Q: What is the target, and where does the nanobody sit?

A: It is the THUMP domain of a probable tRNA sulfurtransferase from Macrococcus caseolyticus. The modelled site mainly covers a helix and the loop and strand that follow it. All structures and outcomes here are computed, not measured.

Q: The target sequence is: EEIMKRISKVFGVHSVSPVVKVEKNIDQIKSSAVKLARDIDAPGVTFKVDAKRSDKGFPYDTFALQQELGGEILSNIEHLTVDVKNPDYKLLVEIRSDAAYLYSRV

The starting nanobody is: QVQLVESGGGLVQAGGSLRLSCAASGFSSKIYKTAWYRQAPGKQRELVAAITINGRTFYADFVKGRFTISRGNAKNTVYLQMNSLSVEDTAVYYCATNTFSGRGGFGHYWGQGTQVTVSS

A model of the two together, with the target as the first chain:
């Protein structure tokens, strides 16, 4: 709870979900992304994945992260579709030295 | 160029069946989800069924087990088998896909639609 509050302040206060911290493992990042997507899934809702990396050694670059997470969401979620220009929600992933951080915002 | 072509619509008596096909061509990228939507005059377009790249399926509540979405093994074709049709199923049926192409990013593509008319 307290760690989540501190993480939210670092990542900004405009998220519509708590920030989720996971290991830097693509499968766990994908699983977390799908869980966040389920919370916003509804008819006609659109999303986009944005990615940032302060850890440049992570084997997925920002484009690959967008592809992997966007594809995983589309493969598992009923209503969501992608709109890269004017999404209803952005799902963000930040790869840092200690962990991966995921959250959604409007 | 990316193209989705629906076929299999037409006039059918209530209680009858139709099989819709959505043929995809020109895709050089993964198709993550293919969905059927329908729109009756004066109504909003609504999801009917979807099938994902990993074979997961979703159905709208009004389907009530009457429709089955499937993918052809050797084709970029998705089918919607519609059984026990009623007048309330009368609509234009559209297929749509969500794709990702390399540097082109995500796309959402629609077919032109196929009319389904159910007579009582």
């Amino acid at each position: 709870e307290e760690i989540m509050k501190r993480i939210s302040k670092v990542f900004g206060v405009h998220s519509v979900s708590p920030v989720v911290k996971v290991e830097k493992n693509i499968d766990q990042i994908k699983s977390s992304a799908v869980k966040l997507a389920r919370d916003i899934d509804a008819p006609g809702v659109t999303f986009k994945v944005d990615a940032k990396r302060s850890d440049k050694g992570f084997p997925y670059d920002t484009f690959a992260l967008q592809q992997e997470l966007g594809g995983e969401i589309l493969s598992n979620i009923e209503h969501l579709t992608v709109d890269v220009k004017n999404p209803d929600y952005k799902l963000l992933v930040e790869i840092r030295s200690d962990a991966a951080y995921l959250y959604s915002r409007v | 160029q990316v193209q989705l072509v629906e076929s299999g619509g037409g006039l059918v008596q209530a209680g009858g069946s139709l099989r819709l096909s959505c043929a995809a061509s020109g895709f050089s990228s993964k198709i993550y989800k293919t969905a059927w939507y329908r729109q009756a005059p004066g109504k909003q377009r609504e999801l009917v069924a979807a099938i994902t790249i990993n074979g997961r399926t979703f159905y709208a509540d009004f389907v009530k087990g009457r429709f089955t979405i499937s993918r052809g093994n050797a084709k970029n074709t998705v089918y919607l088998q519609m059984n026990s049709l009623s007048v309330e199923d009368t609509a234009v049926y559209y297929c749509a896909t969500n794709t990702f192409s390399g540097r082109g990013g995500f796309g959402h593509y629609w077919g032109q639609g196929t009319q389904v008319t159910v007579s009582s």

Numbering is sequential along each chain, with no antibody scheme. What does the binder mutation Phe100Trp do?

A: Phe100, in CDR3, rests against Phe63 and Gln67 on the target helix. The variant scores above the start and becomes the parent, the best design so far. Trp100 keeps both contacts, reaches target Gln66 and hydrogen-bonds to Gln67, probably helped by its broader ring and NH group.

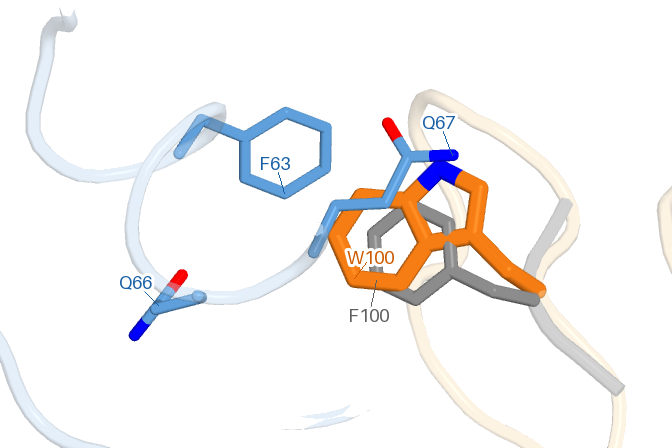
Phe100Trp, with the old side chain gray, the new one orange, and target Phe63, Gln66 and Gln67 blue. Throughout, dashed lines are the polar contacts of just the one model drawn; the text counts only contacts that most of the models share.

Q: What about Phe58Gly with Gly102Lys?

A: CDR2's Phe58 lies against target Ile77 and Glu78, while CDR3's Gly102 grazes target Phe63. The pair scores level with the parent, which stays. Both replacements make only faint contact, but binder Ile53 and Asn54 now meet target Ser75, perhaps compensating.

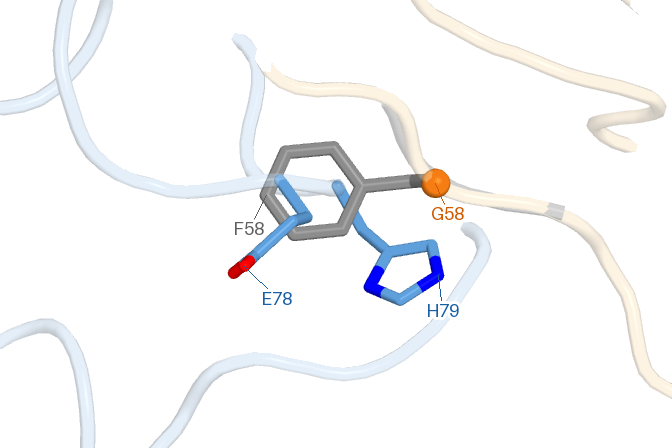
Phe58Gly near target Glu78 and His79, with the old binder overlaid on the new pose.

Q: And Ser101Asp with Gly104Thr?

A: Neither original CDR3 residue steadily touches the target. This trial scores above the parent, so both mutations carry forward. Each new residue only brushes target Phe63, and binder Phe106 gains target Gln66. These contacts hardly explain the gain, and neither mutation can be credited alone.

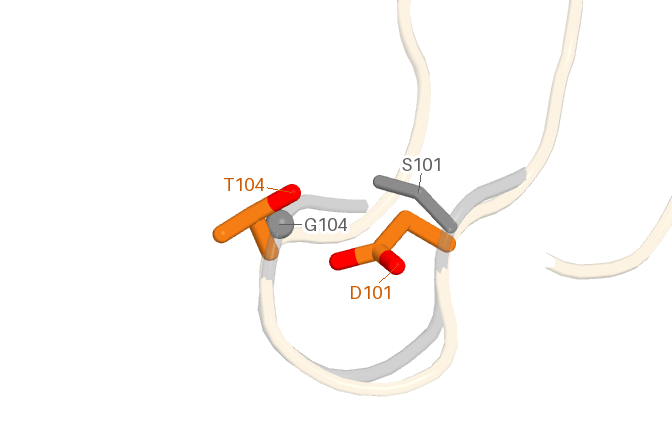
Ser101Asp and Gly104Thr, with no target residue close enough to draw.

Q: How does Thr104Val fare?

A: Thr104 just skims target Phe63. The variant scores about the same and is not kept. Valine skims it too, suggesting the hydroxyl is dispensable.

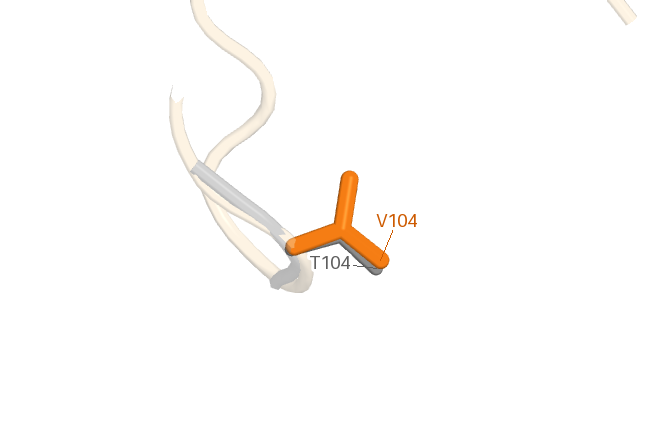
Thr104Val in close-up.

Q: What happens with Lys30Thr?

A: Lys30, in CDR1, lightly touches target Gln67. The trial scores on a par with the parent, which remains. Threonine has no steady contact, so that touch probably matters little.

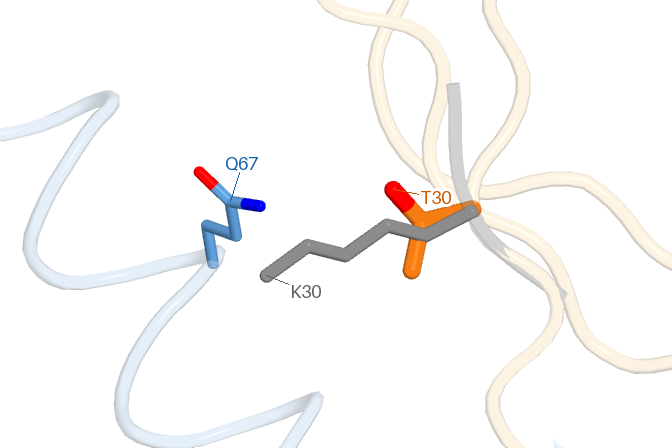
Lys30Thr with target Gln67.

Q: What about Phe58Leu?

A: Phe58 leans on the target loop at Ile77 and Glu78. Leucine scores below the parent and is dropped. It retains only Glu78, and binder Phe106 loses target Gln66. Lost packing is an incomplete explanation, since glycine is tolerated here alongside Gly102Lys.

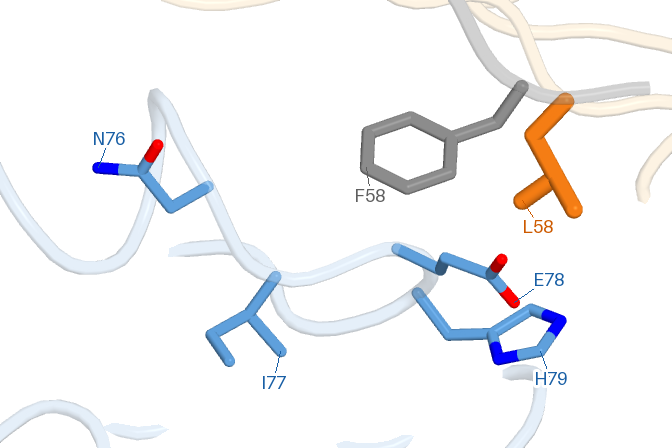
Phe58Leu with target Asn76, Ile77, Glu78 and His79.

Q: And Tyr32Ser with Asn98Lys?

A: CDR1's Tyr32 hydrogen-bonds to target Gln67 and covers Gly71 and Leu74. CDR3's Asn98 touches target Leu74 and Thr81 and bonds to Val82's backbone. The pair scores far below the parent and is discarded. The binder cannot be placed reliably, so its new contacts are unknown, and either mutation could be responsible.

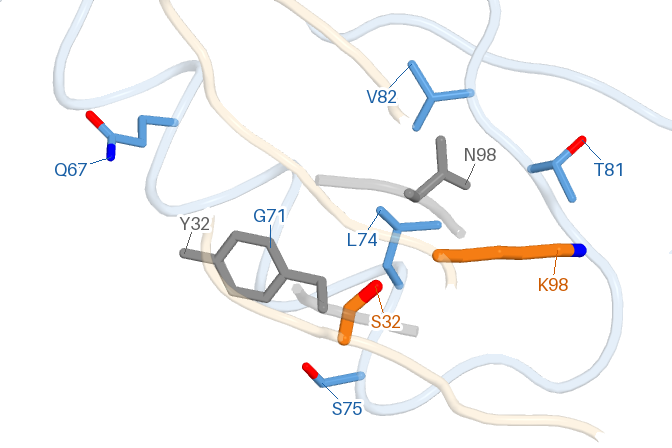
Tyr32Ser and Asn98Lys with target Gln67, Gly71, Leu74, Thr81 and Val82.

Q: What do Trp100Asn and Gly105Tyr do together?

A: Trp100 spans target Phe63, Gln66 and Gln67, while CDR3's Gly105 grazes Phe63. Scoring far below the parent, the pair is dropped. Asn100 keeps only the Gln67 hydrogen bond. Tyr105 meets target Lys48, Gln66, Val82 and Val84 and adds backbone bonds, but these apparently cannot replace the tryptophan's packing, or carry a cost of their own.

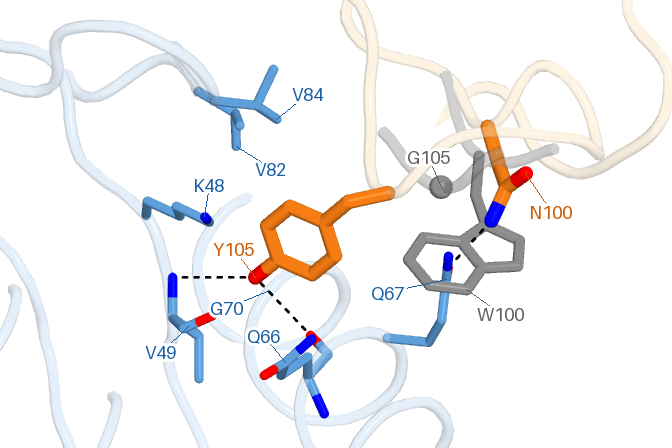
Trp100Asn and Gly105Tyr with target Lys48, Val49, Gln66, Gln67, Val82 and Val84.

Q: How about Thr104Tyr?

A: Thr104 has only its glancing contact with target Phe63. Tyrosine scores level, leaving the parent unchanged. Even this large ring merely brushes Phe63, suggesting a peripheral position.

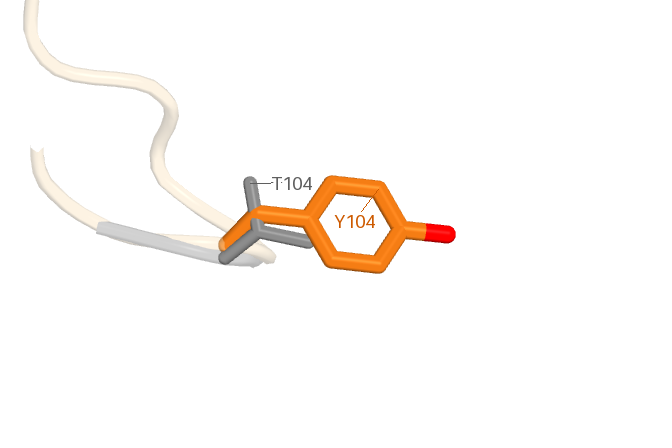
Thr104Tyr in close-up.

Q: What does Thr52His do?

A: Thr52, in CDR2, sits against target Ser75 and hydrogen-bonds to its backbone. The mutation scores far below the parent and is set aside. Histidine still touches Ser75 but bonds to target Leu74's backbone. Binder Asn54 and Arg56 gain backbone bonds, while binder Lys33 and Phe58 lose some packing. The bulkier side chain may shift the fit of its neighbours.

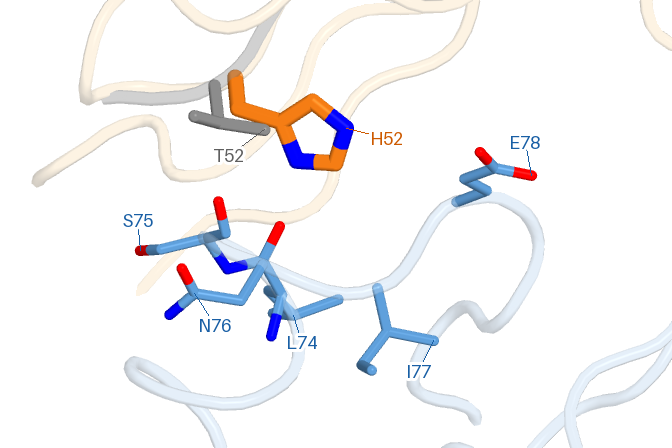
Thr52His with target Leu74 through Glu78.

Q: And Trp100Leu?

A: Trp100 covers target Phe63, Gln66 and Gln67, hydrogen-bonding to the last. Leucine scores far below, so tryptophan stays. Leu100 touches only target Gln67 and Gly70, suggesting that hydrophobicity without an aromatic ring's reach is insufficient.

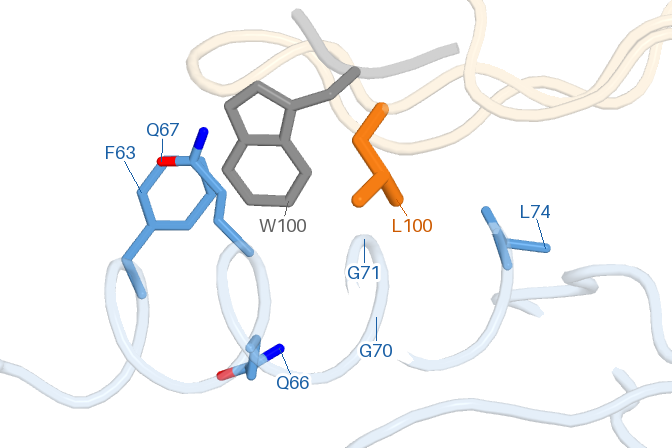
Trp100Leu with target Phe63, Gln66, Gln67 and Gly70.

Q: What about Phe106Trp?

A: Phe106, in CDR3, lies across target Gln66, Gln67, Gly70, Leu74 and Val82. This variant scores above the parent and replaces it. Trp106 trades packing against Gln66 for a hydrogen bond to its backbone and adds target Gly71, though binder Thr52 loses its backbone bond. The helix glycines probably leave room for a broad, flat ring.

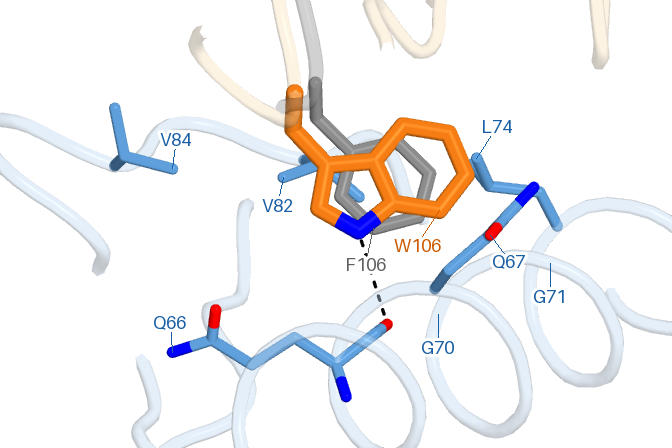
Phe106Trp with target Gln66, Gln67, Gly70, Gly71, Leu74 and Val82.

Q: How does Lys33Ala fare?

A: CDR1's Lys33 touches target Leu74 and hydrogen-bonds to the backbones of Ile77, Glu78 and Leu80. Alanine scores far below the parent and is not kept. It has no steady contact, and the likely cost is losing an ammonium group suited to the carbonyl oxygens just past the helix end.

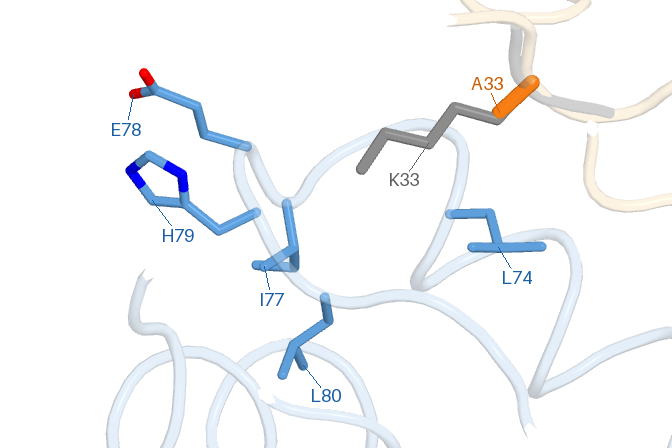
Lys33Ala with target Leu74 and Ile77 through Leu80.

Q: And His108Asn?

A: His108, in CDR3, rests on target Thr81. The trial scores about even, and the parent stands. Asparagine only grazes target Val82, so the histidine's contact seems minor.

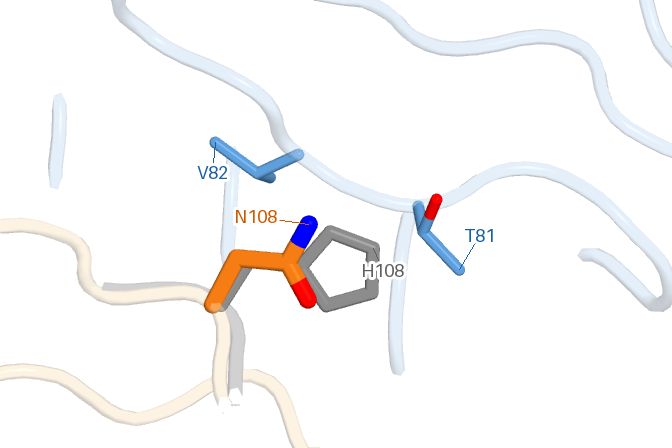
His108Asn with target Thr81 and Val82.

Q: What happens with Trp100Gln?

A: Trp100 still contacts target Phe63, Gln66 and Gln67. Glutamine scores far below the parent and is dropped. It touches and hydrogen-bonds to Gln67 alone, while binder Tyr32 and Trp106 lose their bonds to the helix. The ring appears to matter more than its hydrogen bond.

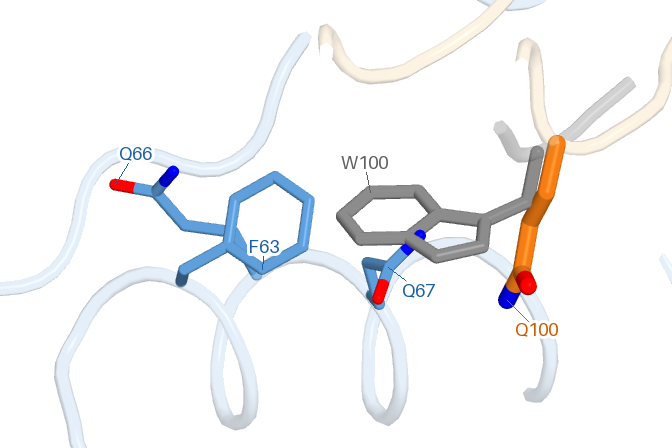
Trp100Gln with target Phe63, Gln66 and Gln67.

Q: What about Thr52Tyr with His108Gln?

A: Thr52 touches target Ser75, and His108 touches target Thr81. Together the mutations score far below the parent, which stays. Tyr52 meets target Leu74 and bonds to Glu78's backbone, Gln108 makes only faint contacts, and binder Lys33 loses target Leu74 and Ile77. Given the single mutations at these positions, bulk at 52 is the likelier cause.

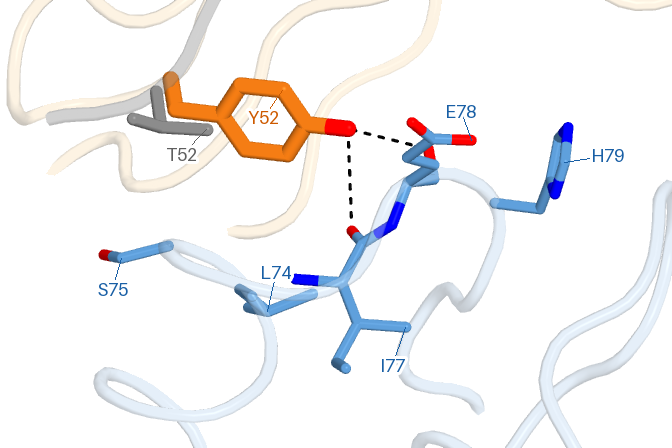
Thr52Tyr with target Leu74, Ser75, Ile77, Glu78 and His79.

Q: And Ile53His?

A: Ile53, in CDR2, brushes target Ser75. Histidine scores level with the parent and is not adopted. It hydrogen-bonds to Ser75, perhaps gaining little over bonding to water.

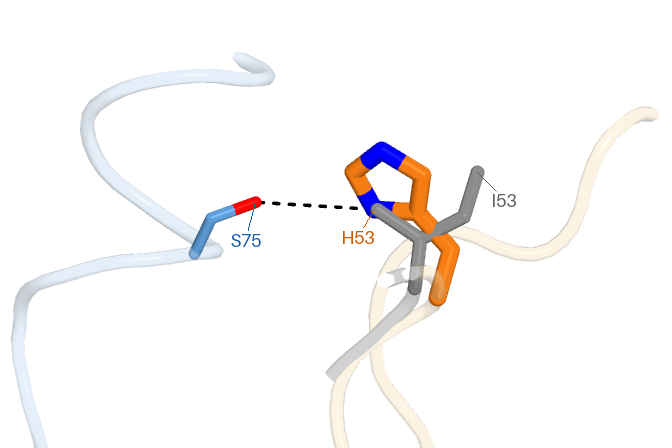
Ile53His with target Ser75.

Q: What do Arg103Asn and Trp106Gly do together?

A: CDR3's Arg103 skims target Phe63, while Trp106 bridges the target's helix and Val82. The pair scores far below the parent and is discarded. Asn103 settles against Phe63, but Gly106 has no steady contact. Losing the ring probably dominates, though the trial does not separate the two.

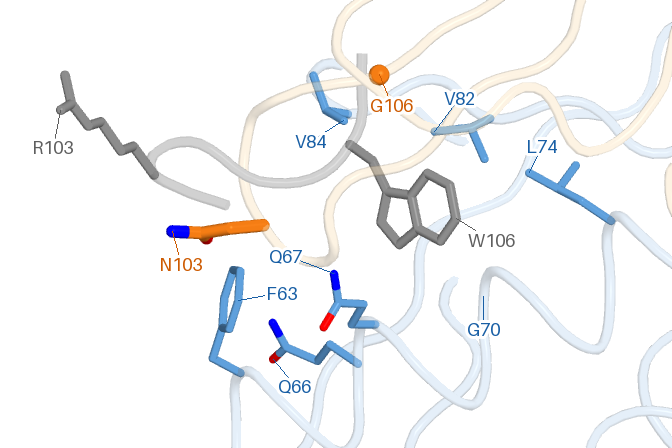
Arg103Asn and Trp106Gly with target Phe63, Gln66, Gln67, Gly70, Leu74 and Val82.

Q: Which design is best overall?

A: The one carrying Phe100Trp, Ser101Asp, Gly104Thr and Phe106Trp. It scores far above the start, with a confidently predicted interface. Its sequence is: QVQLVESGGGLVQAGGSLRLSCAASGFSSKIYKTAWYRQAPGKQRELVAAITINGRTFYADFVKGRFTISRGNAKNTVYLQMNSLSVEDTAVYYCATNTWDGRTGWGHYWGQGTQVTVSS

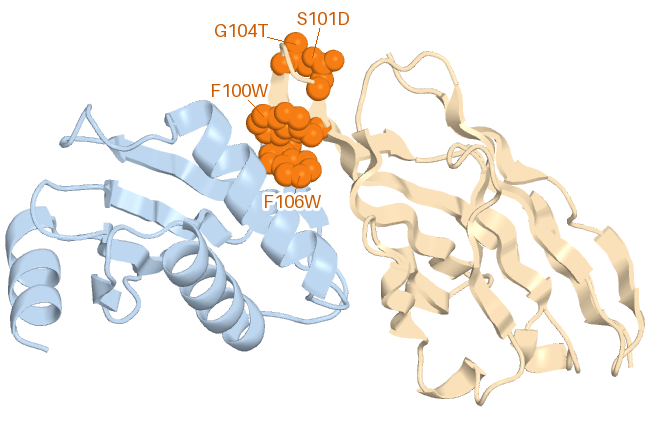
The final complex, with the target pale blue, the binder pale orange and side chains that differ from the start as orange spheres.

Q: What does this target want from a binder?

A: The predictions favor broad aromatic rings against the target helix, with tryptophan the best tried at binder positions 100 and 106. They also favor Lys33 donating hydrogen bonds to the target loop's backbone, a compact residue such as threonine at 52, and phenylalanine over leucine at 58. Binder Tyr32 and Asn98 are worth keeping, as is the combination of Asp101 and Thr104, though that evidence comes from paired mutations.

Binder positions 30, 53, 104 and 108 tolerate the single substitutions tried. The predictions argue against non-aromatic residues at 100, trimming Lys33 to alanine, bulky rings at 52 and, probably, removing the ring at 106.